Interface mutations in a minibinder against CyaY

The target was CyaY, an iron-sulfur cluster assembly protein from Verminephrobacter eiseniae. Its binding site lay mostly across exposed beta strands and the adjoining loops, and the binder was a 79-residue helical miniprotein.

Target sequence: MTDLEFMDHAEKLLLAVERSCDRINETTDADLDSQRSGGMLTLVFPNRSQIVINLQKPLHEVWMAARSGGYHYRFDGHAWQDSKGAGEFFACLGRDATVQSGRPLQFAA

Starting binder: MESLQKLRILAEAAPNDKGFLADIYKFMARYRGKRLGIPESEVEREIEKVKALKTAKEVLKEVNKLIEKMEKEEIHELD

Co-folded model of the target and the binder:
């Protein structure tokens, strides 16, 4: 995978997370705050905890840091998969966001 | 281009994951070593010392210490 291909897929991932946050805020009172700085997207929950998503271009990885731990995702041509088998990115994000918000939340590509 | 501040934010979001914190340290240490011309064997020995620490708190301390060192060396962006 080239750097350009990585950035194309990775930007789509970040945009999809932002769209999911907008949908959640429009349809619930979860009150997620999303803050974007280049290749970093930070989600802030009402309890002040965070989930941080950052692009690691030299590695062609997306890193996610959450209260449960840190994860490294690689694109397999289909989806972003954790290198240690924790699962697909959006499913993992939904799981951690559910814990940190105290309510069921779903994120989608 | 990766900034040191973004790496600090990542470390602080998962402060109890020793392995993840060690991965952040490794990334910074290798970049710093390459930039400053430090022998790879010396860089890898420092990485192994950090990986051998027993707690995430200890590893986080080393991450923050390396960030401060790199800031003093005027290394603010990583490729």
């Amino acid at each position: 995978m080239t750097d350009l291909e990585f950035m194309d897929h990775a930007e789509k991932l970040l945009l999809a997370v932002e769209r999911s946050c907008d949908r959640i805020n429009e349809t619930t009172d979860a009150d997620l705050d999303s803050q974007r700085s280049g290749g970093m997207l930070t989600l802030v929950f009402p309890n002040r905890s965070q989930i941080v998503i950052n692009l690691q271009k030299p590695l062609h990885e997306v890193w996610m840091a959450a209260r449960s731990g840190g994860y490294h995702y690689r694109f397999d041509g289909h989806a972003w998969q954790d290198s240690k088998g924790a699962g697909e990115f959006f499913a993992c994000l939904g799981r951690d966001a559910t814990v940190q918000s105290g309510r069921p939340l779903q994120f989608a590509a | 281009m990766e900034s040191l501040q973004k790496l600090r934010i990542l470390a602080e979001a998962a402060p109890n994951d020793k392995g993840f914190l060690a991965d952040i340290y490794k990334f910074m240490a290798r970049y710093r070593g390459k930039r400053l011309g430090i022998p790879e064997s010396e860089v890898e020995r420092e990485i192994e010392k950090v990986k051998a620490l027993k707690t995430a708190k200890e590893v986080l301390k080393e991450v923050n210490k390396l960030i401060e060192k790199m800031e003093k060396e005027e290394i603010h962006e990583l490729d």

At the start, binder helix 1 lay over target M40, V52, N54 and A65, while helix 2 met target W63 and H72. Each step below put mutations into the template, meaning the best design up to that point, and was judged against it. All structures and binding outcomes here came from computation, and none was measured.

Step 1. K6I, L10N and F20S reduced predicted binding, so the starting design remained the template. I6 lost the lysine's hydrogen bond to the backbone of target S37, and N10 traded packing against target V52 and N54 for a hydrogen bond to the latter. F20 had covered target W63, A65, G70 and H72, whereas serine reached only the glycine. Lost nonpolar contact was a likely cause.

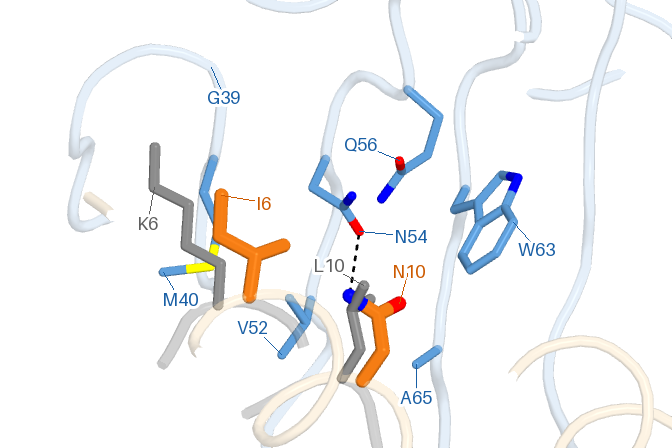
L10N and K6I near target M40, V52 and N54, with old side chains in gray, new ones in orange and target residues in blue. Throughout, dashed lines are the polar contacts of just the one model drawn; the text goes by what most predictions agree on, which may be fewer bonds.

Step 2. L10M, A13V and Y31M greatly improved predicted binding and gave a new template. Where leucine had touched target V52 and N54, M10 stretched across N54, W63, M64 and A65. V13 kept the alanine's contact with target A65 and exchanged V52 for Q50 and A66. Position 31 made no lasting contact before or after. Fuller coverage of the strands by helix 1 probably mattered, though no mutation was tested alone.

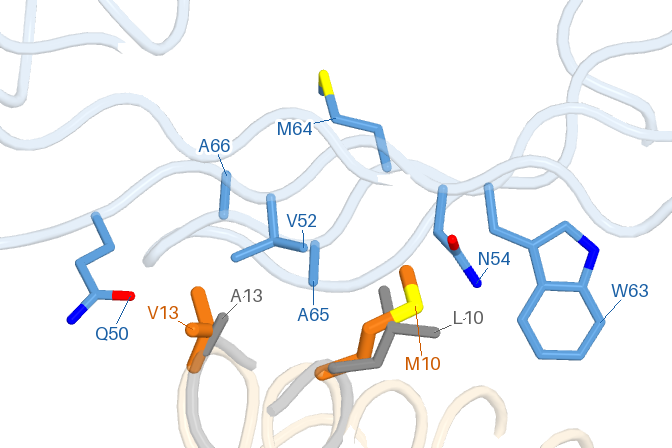
L10M and A13V beside target Q50, N54, W63 and A65.

Step 3. K6F, V13Q and A14H were expected to hurt badly and were dropped. The binder could no longer be placed reliably, leaving its new contacts unknown. In the template, K6 had bonded to the backbone of target S37, V13 had rested on target Q50, A65 and A66, and A14 had sat against target G69. Larger side chains may have crowded these spots.

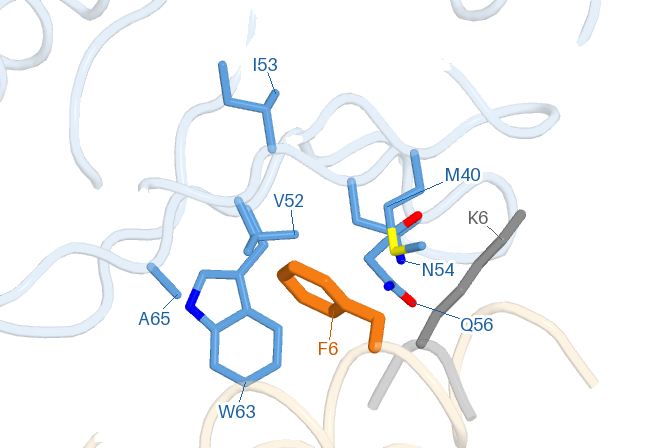
K6F with target M40, V52 and N54.

Step 4. With E68D and D79N, predicted binding was essentially unchanged, and the template stayed. Neither position, one in helix 4 and the other at the binder's C-terminus, engaged CyaY consistently before or after.

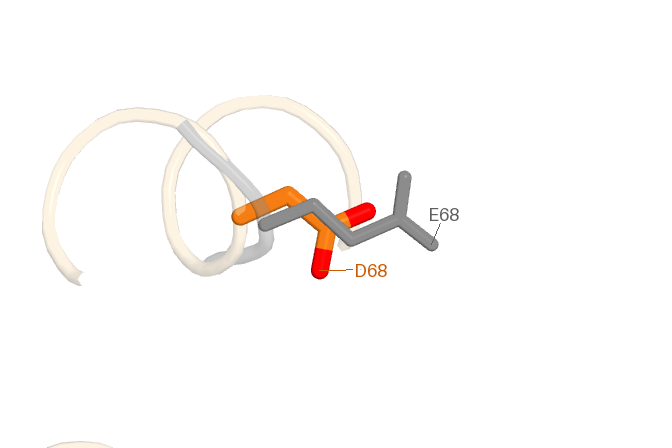
E68D, with no target residue close enough to draw.

Step 5. L7Y, F20T and D23M sharply reduced predicted binding and were discarded. No dependable bound structure emerged. L7 had only grazed target Q56 and W63, but F20 had spanned the patch around that tryptophan, and D23 had hydrogen-bonded to target H72. Removing both the ring and the carboxylate plausibly loosened helix 2.

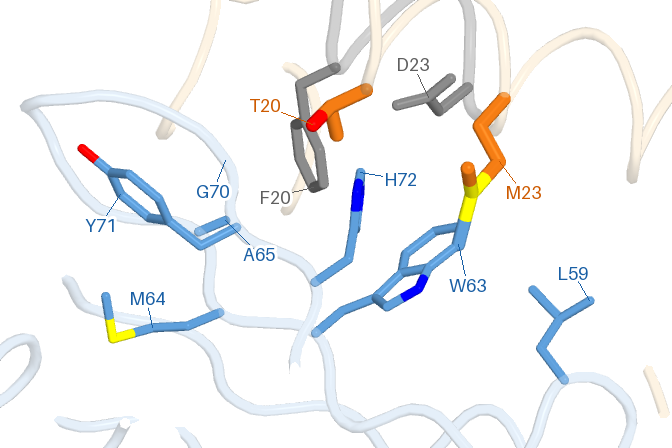
F20T and D23M near target W63, G70 and H72.

Step 6. Y25F, N64F and D79N left predicted affinity about where it was and were not kept. None of the old or new side chains made regular contact with CyaY. Binder I9 picked up target M40, with no evident benefit.

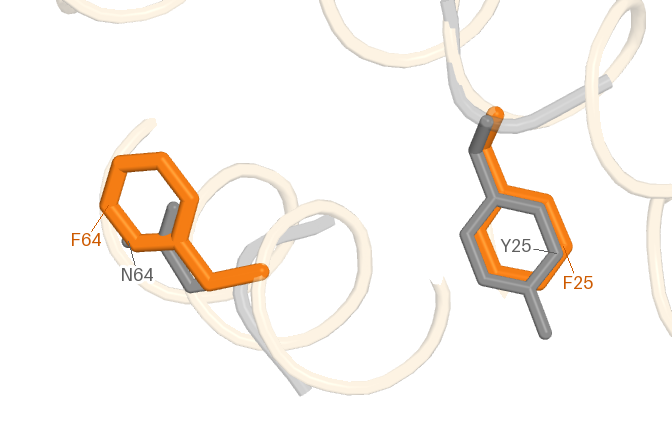
Y25F and N64F, with no target residue within drawing range.

Step 7. A14S and D23Y were expected neither to help nor to hurt, so the template was retained. S14 stayed against target G69 and added hydrogen bonds to the backbones of A66 and G69. Y23 lay against target E61, W63 and H72, bonding to E61 instead of H72, while binder F20 lost touch with that histidine. The gains and losses may have cancelled, particularly as new hydrogen bonds must repay the cost of displacing water.

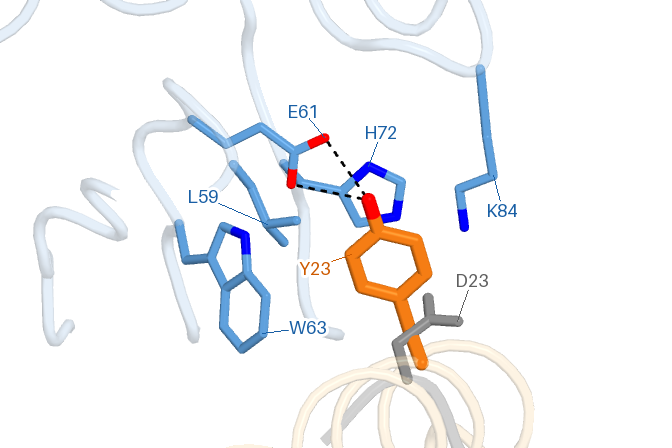
D23Y among target E61, W63, H72 and K84.

Step 8. G19D and K49A were expected to enhance affinity, and both entered the template. Glycine had made no stable contact from helix 2, whereas D19 just reached target K84, suggesting a favorable attraction between opposite charges. Position 49 in helix 3 stayed off the interface. The binder's ends also gained contacts, M1 with target M40 and D79 with target P58, so the source of the improvement was uncertain.

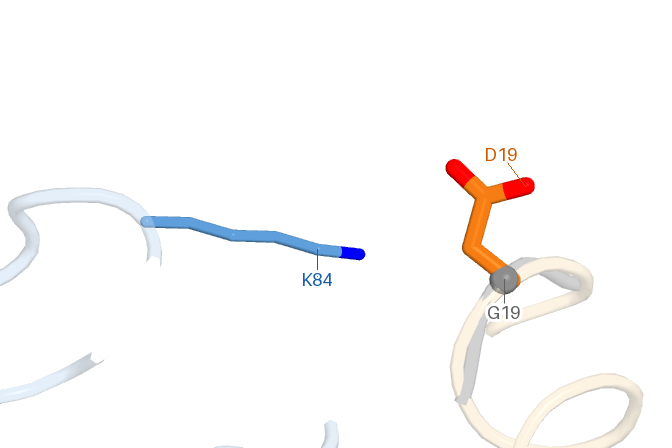
G19D and target K84.

Step 9. M10I, V13Q and D79V lowered predicted affinity and were rejected. I10 retained target W63 and A65 and gained V52, but gave up N54 and M64. Q13 hydrogen-bonded to target Q50 and exchanged A66 for V52, and V79 only skimmed target P58. The salt bridge from binder D23 to target K84 also disappeared. Branched isoleucine may have followed the surface less well than flexible methionine.

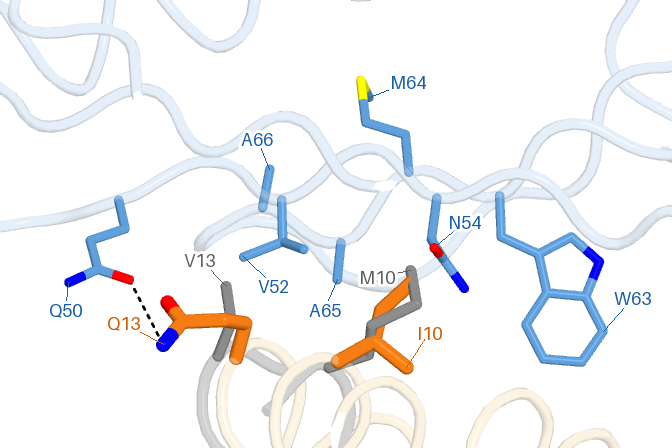
V13Q and M10I over target Q50, V52, W63 and A65.

Step 10. After A22V, E40K and D79N, predicted binding was reduced, and the template stood. Binder positions 22 and 40 had no persistent contacts in either form, and N79 let go of target P58. Elsewhere, binder M1, D23 and I24 lost target M40, K84 and W63, respectively. That suggested an indirect shift in how the binder sat.

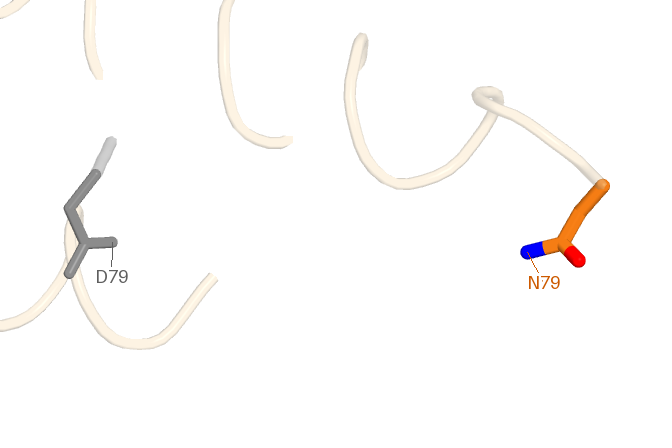
D79N, with the old binder overlaid on the new pose and no target residue near enough to draw.

Step 11. M10Y, F20Y and F27Y were expected to reduce affinity severely and went no further. The modelled complex was too uncertain to interpret. M10 and F20 had both pressed against target W63 and A65, and F27 had covered target Q56, P58 and L59. Extra bulk or poorly satisfied hydroxyl groups could have disrupted that packing.

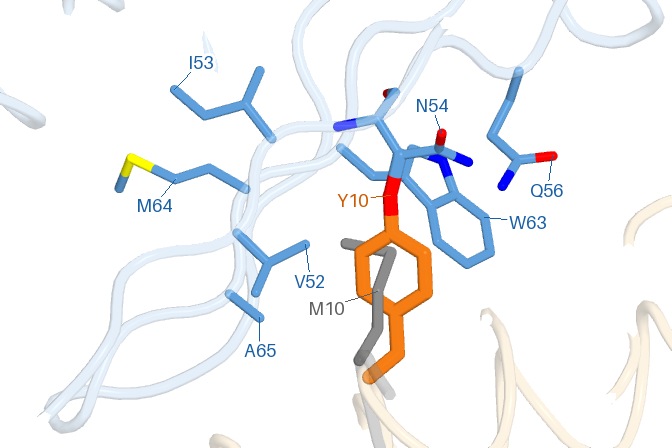
M10Y near target N54, W63, M64 and A65.

Step 12. E2S, M31Q and D79N made no appreciable difference to predicted binding and were not adopted. Position 2 stayed unengaged, Q31 touched target P58 as methionine had, and N79 lost its contact with that proline. This edge of the interface appeared to tolerate a polar side chain at position 31.

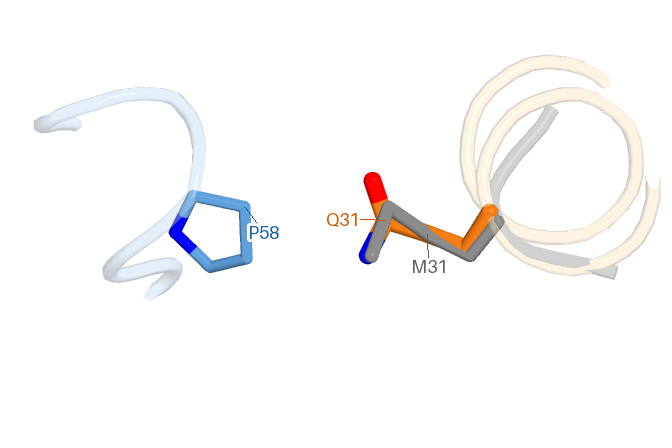
M31Q next to target P58.

Step 13. K6I, M10F and F20T caused a large fall in predicted affinity and were set aside. There was no trustworthy placement to inspect. K6 had lain along target M40 and N54, and M10 and F20 had shared target W63 and A65. A rigid ring at position 10 may have fitted poorly, and threonine was probably too small to replace the ring at 20.

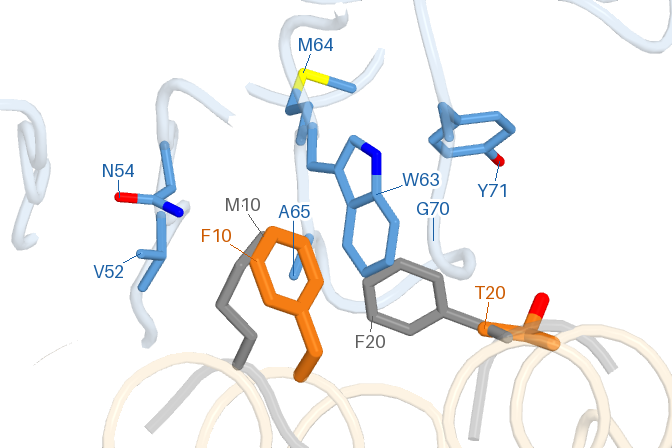
M10F and F20T with target N54, W63, A65 and G70.

Step 14. For M10E, F20S and D23E, predicted binding was greatly reduced, and the template was kept. How this variant would sit remained unresolved. Glutamate put a charge where methionine had covered a largely nonpolar patch, and serine removed the neighboring ring. Even the conservative D23E could have upset the spacing to target H72 and K84.

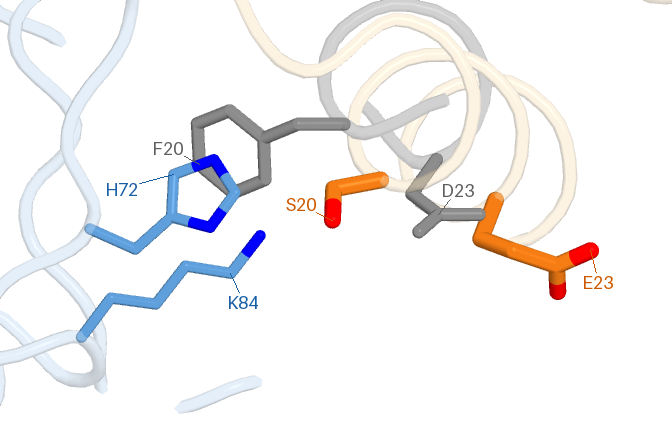
F20S and D23E near target H72 and K84, with the old binder overlaid on the new pose.

Step 15. F20Q and F27V were expected to hurt a great deal and were not carried forward. Q20 touched target G70 and hydrogen-bonded to H72, but no longer covered W63 or A65. V27 met target W63 instead of Q56, P58 and L59. Binder D23 also lost its hydrogen bond and salt bridge. Helix 2 seemed to depend on one or both aromatic rings.

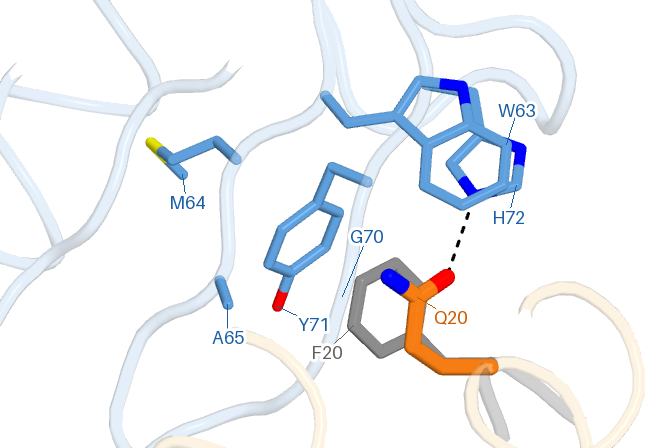
F20Q beside target W63, A65, G70 and H72.

Step 16. M1L, M10Y and D23N strongly reduced predicted affinity, leaving the template as it was. L1 lost target M40. Y10 bonded to target N54 and contacted V52 and W63, but left M64 and A65. Neutral N23 kept the hydrogen bond to target H72 without the salt bridge to K84. New hydrogen bonds from binder E2 to target N54 and Q56 apparently could not make up for the missing packing and charge pair.

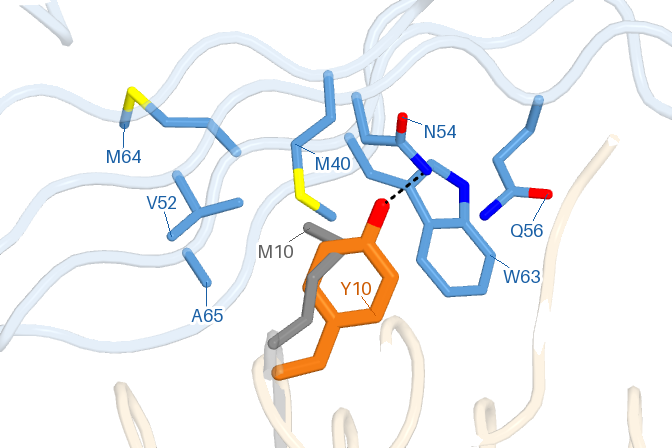
M10Y among target V52, N54, W63 and A65.

Step 17. E68D and D79N, the pair from step 4, were expected to reduce affinity on this template and were dropped. Position 68 still made no contact, but this time D79 had a contact with target P58 to lose. Binder M1, K6 and I24 also parted from target M40, N54 and W63, respectively. Since losing the proline contact had been tolerated in step 12, it was unlikely to be the whole explanation.

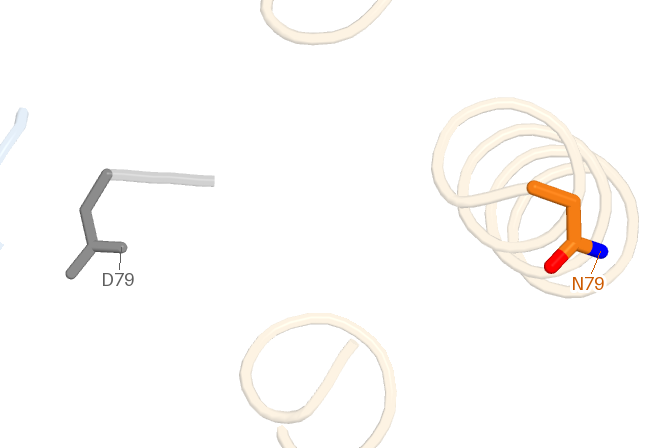
D79N, with the old binder superposed on the new pose and no target residue in drawing range.

Step 18. E2S, A49K and D79N slightly improved predicted binding, and this variant became the template. Neither S2 nor the restored K49 engaged CyaY, and N79 only brushed target K57 and P58, where aspartate had rested on the proline. The contacts did not explain the small gain. D79N had also appeared in neutral and poorer variants, so it earned no individual credit.

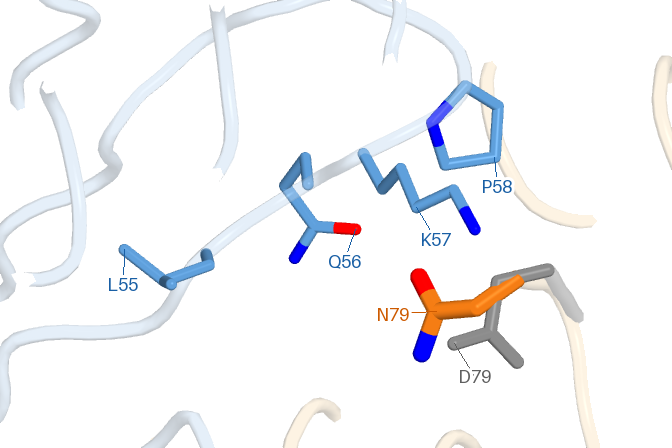
D79N near target Q56, K57 and P58.

Step 19. V13W, D23Q and F27S were expected to reduce affinity greatly and were rejected. W13 lay against target S49, Q50 and V52, bonding to Q50 but leaving A65 and A66. Q23 touched target W63 in place of H72 and K84, and S27 scarcely reached CyaY. Binder K6 also lost its bond to target S37. The bulky tryptophan may have displaced helix 1 while helix 2 lost its supports.

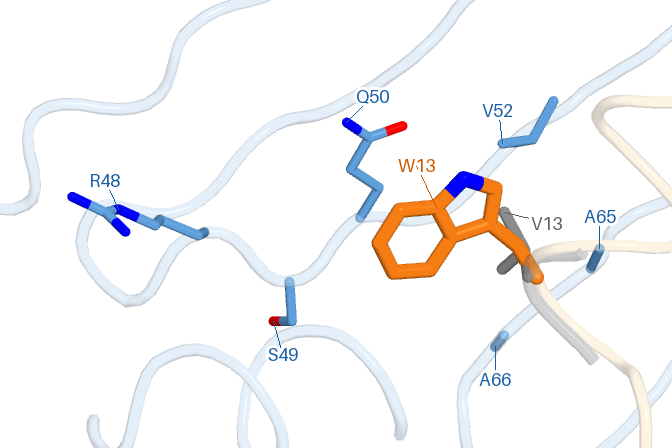
V13W with target S49, Q50, V52 and A65.

The best design overall was the template from step 18, whose predicted binding was greatly improved over the start. It carried E2S, L10M, A13V, G19D, Y31M and D79N, and its interface was modelled with confidence.

Final binder: MSSLQKLRIMAEVAPNDKDFLADIYKFMARMRGKRLGIPESEVEREIEKVKALKTAKEVLKEVNKLIEKMEKEEIHELN

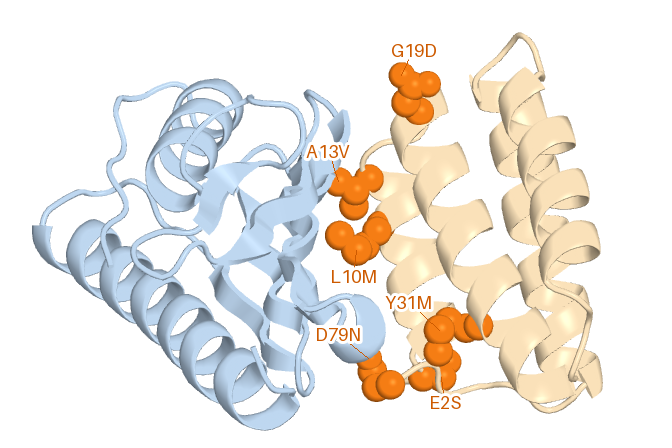
The final complex, with CyaY in pale blue, the binder in pale orange and side chains that differ from the start as orange spheres.

Against this site, the predictions favored nonpolar coverage of target W63 and A65 from two helices. On helix 1, that meant flexible methionine at position 10 and compact valine at 13, with K6 bonding to the backbone of target S37. On helix 2, it meant phenylalanine at 20, supported by I24, and another phenylalanine at 27 against target Q56, P58 and L59. Around that core, the preferred designs used aspartates: D17 bonded to the backbone of target G70, D23 paired with target H72 and K84, and D19 sat near the same lysine.

The predictions disfavored variants with aromatic, polar or beta-branched replacements at position 10, large residues at 13, or any tested substitute for F20 or F27. These mutations always came in combinations, so their separate costs remained uncertain. Positions 14 and 23 tolerated serine and tyrosine together, and peripheral mutations had mixed effects. Extra hydrogen bonds did not rescue predicted affinity when the central packing was lost.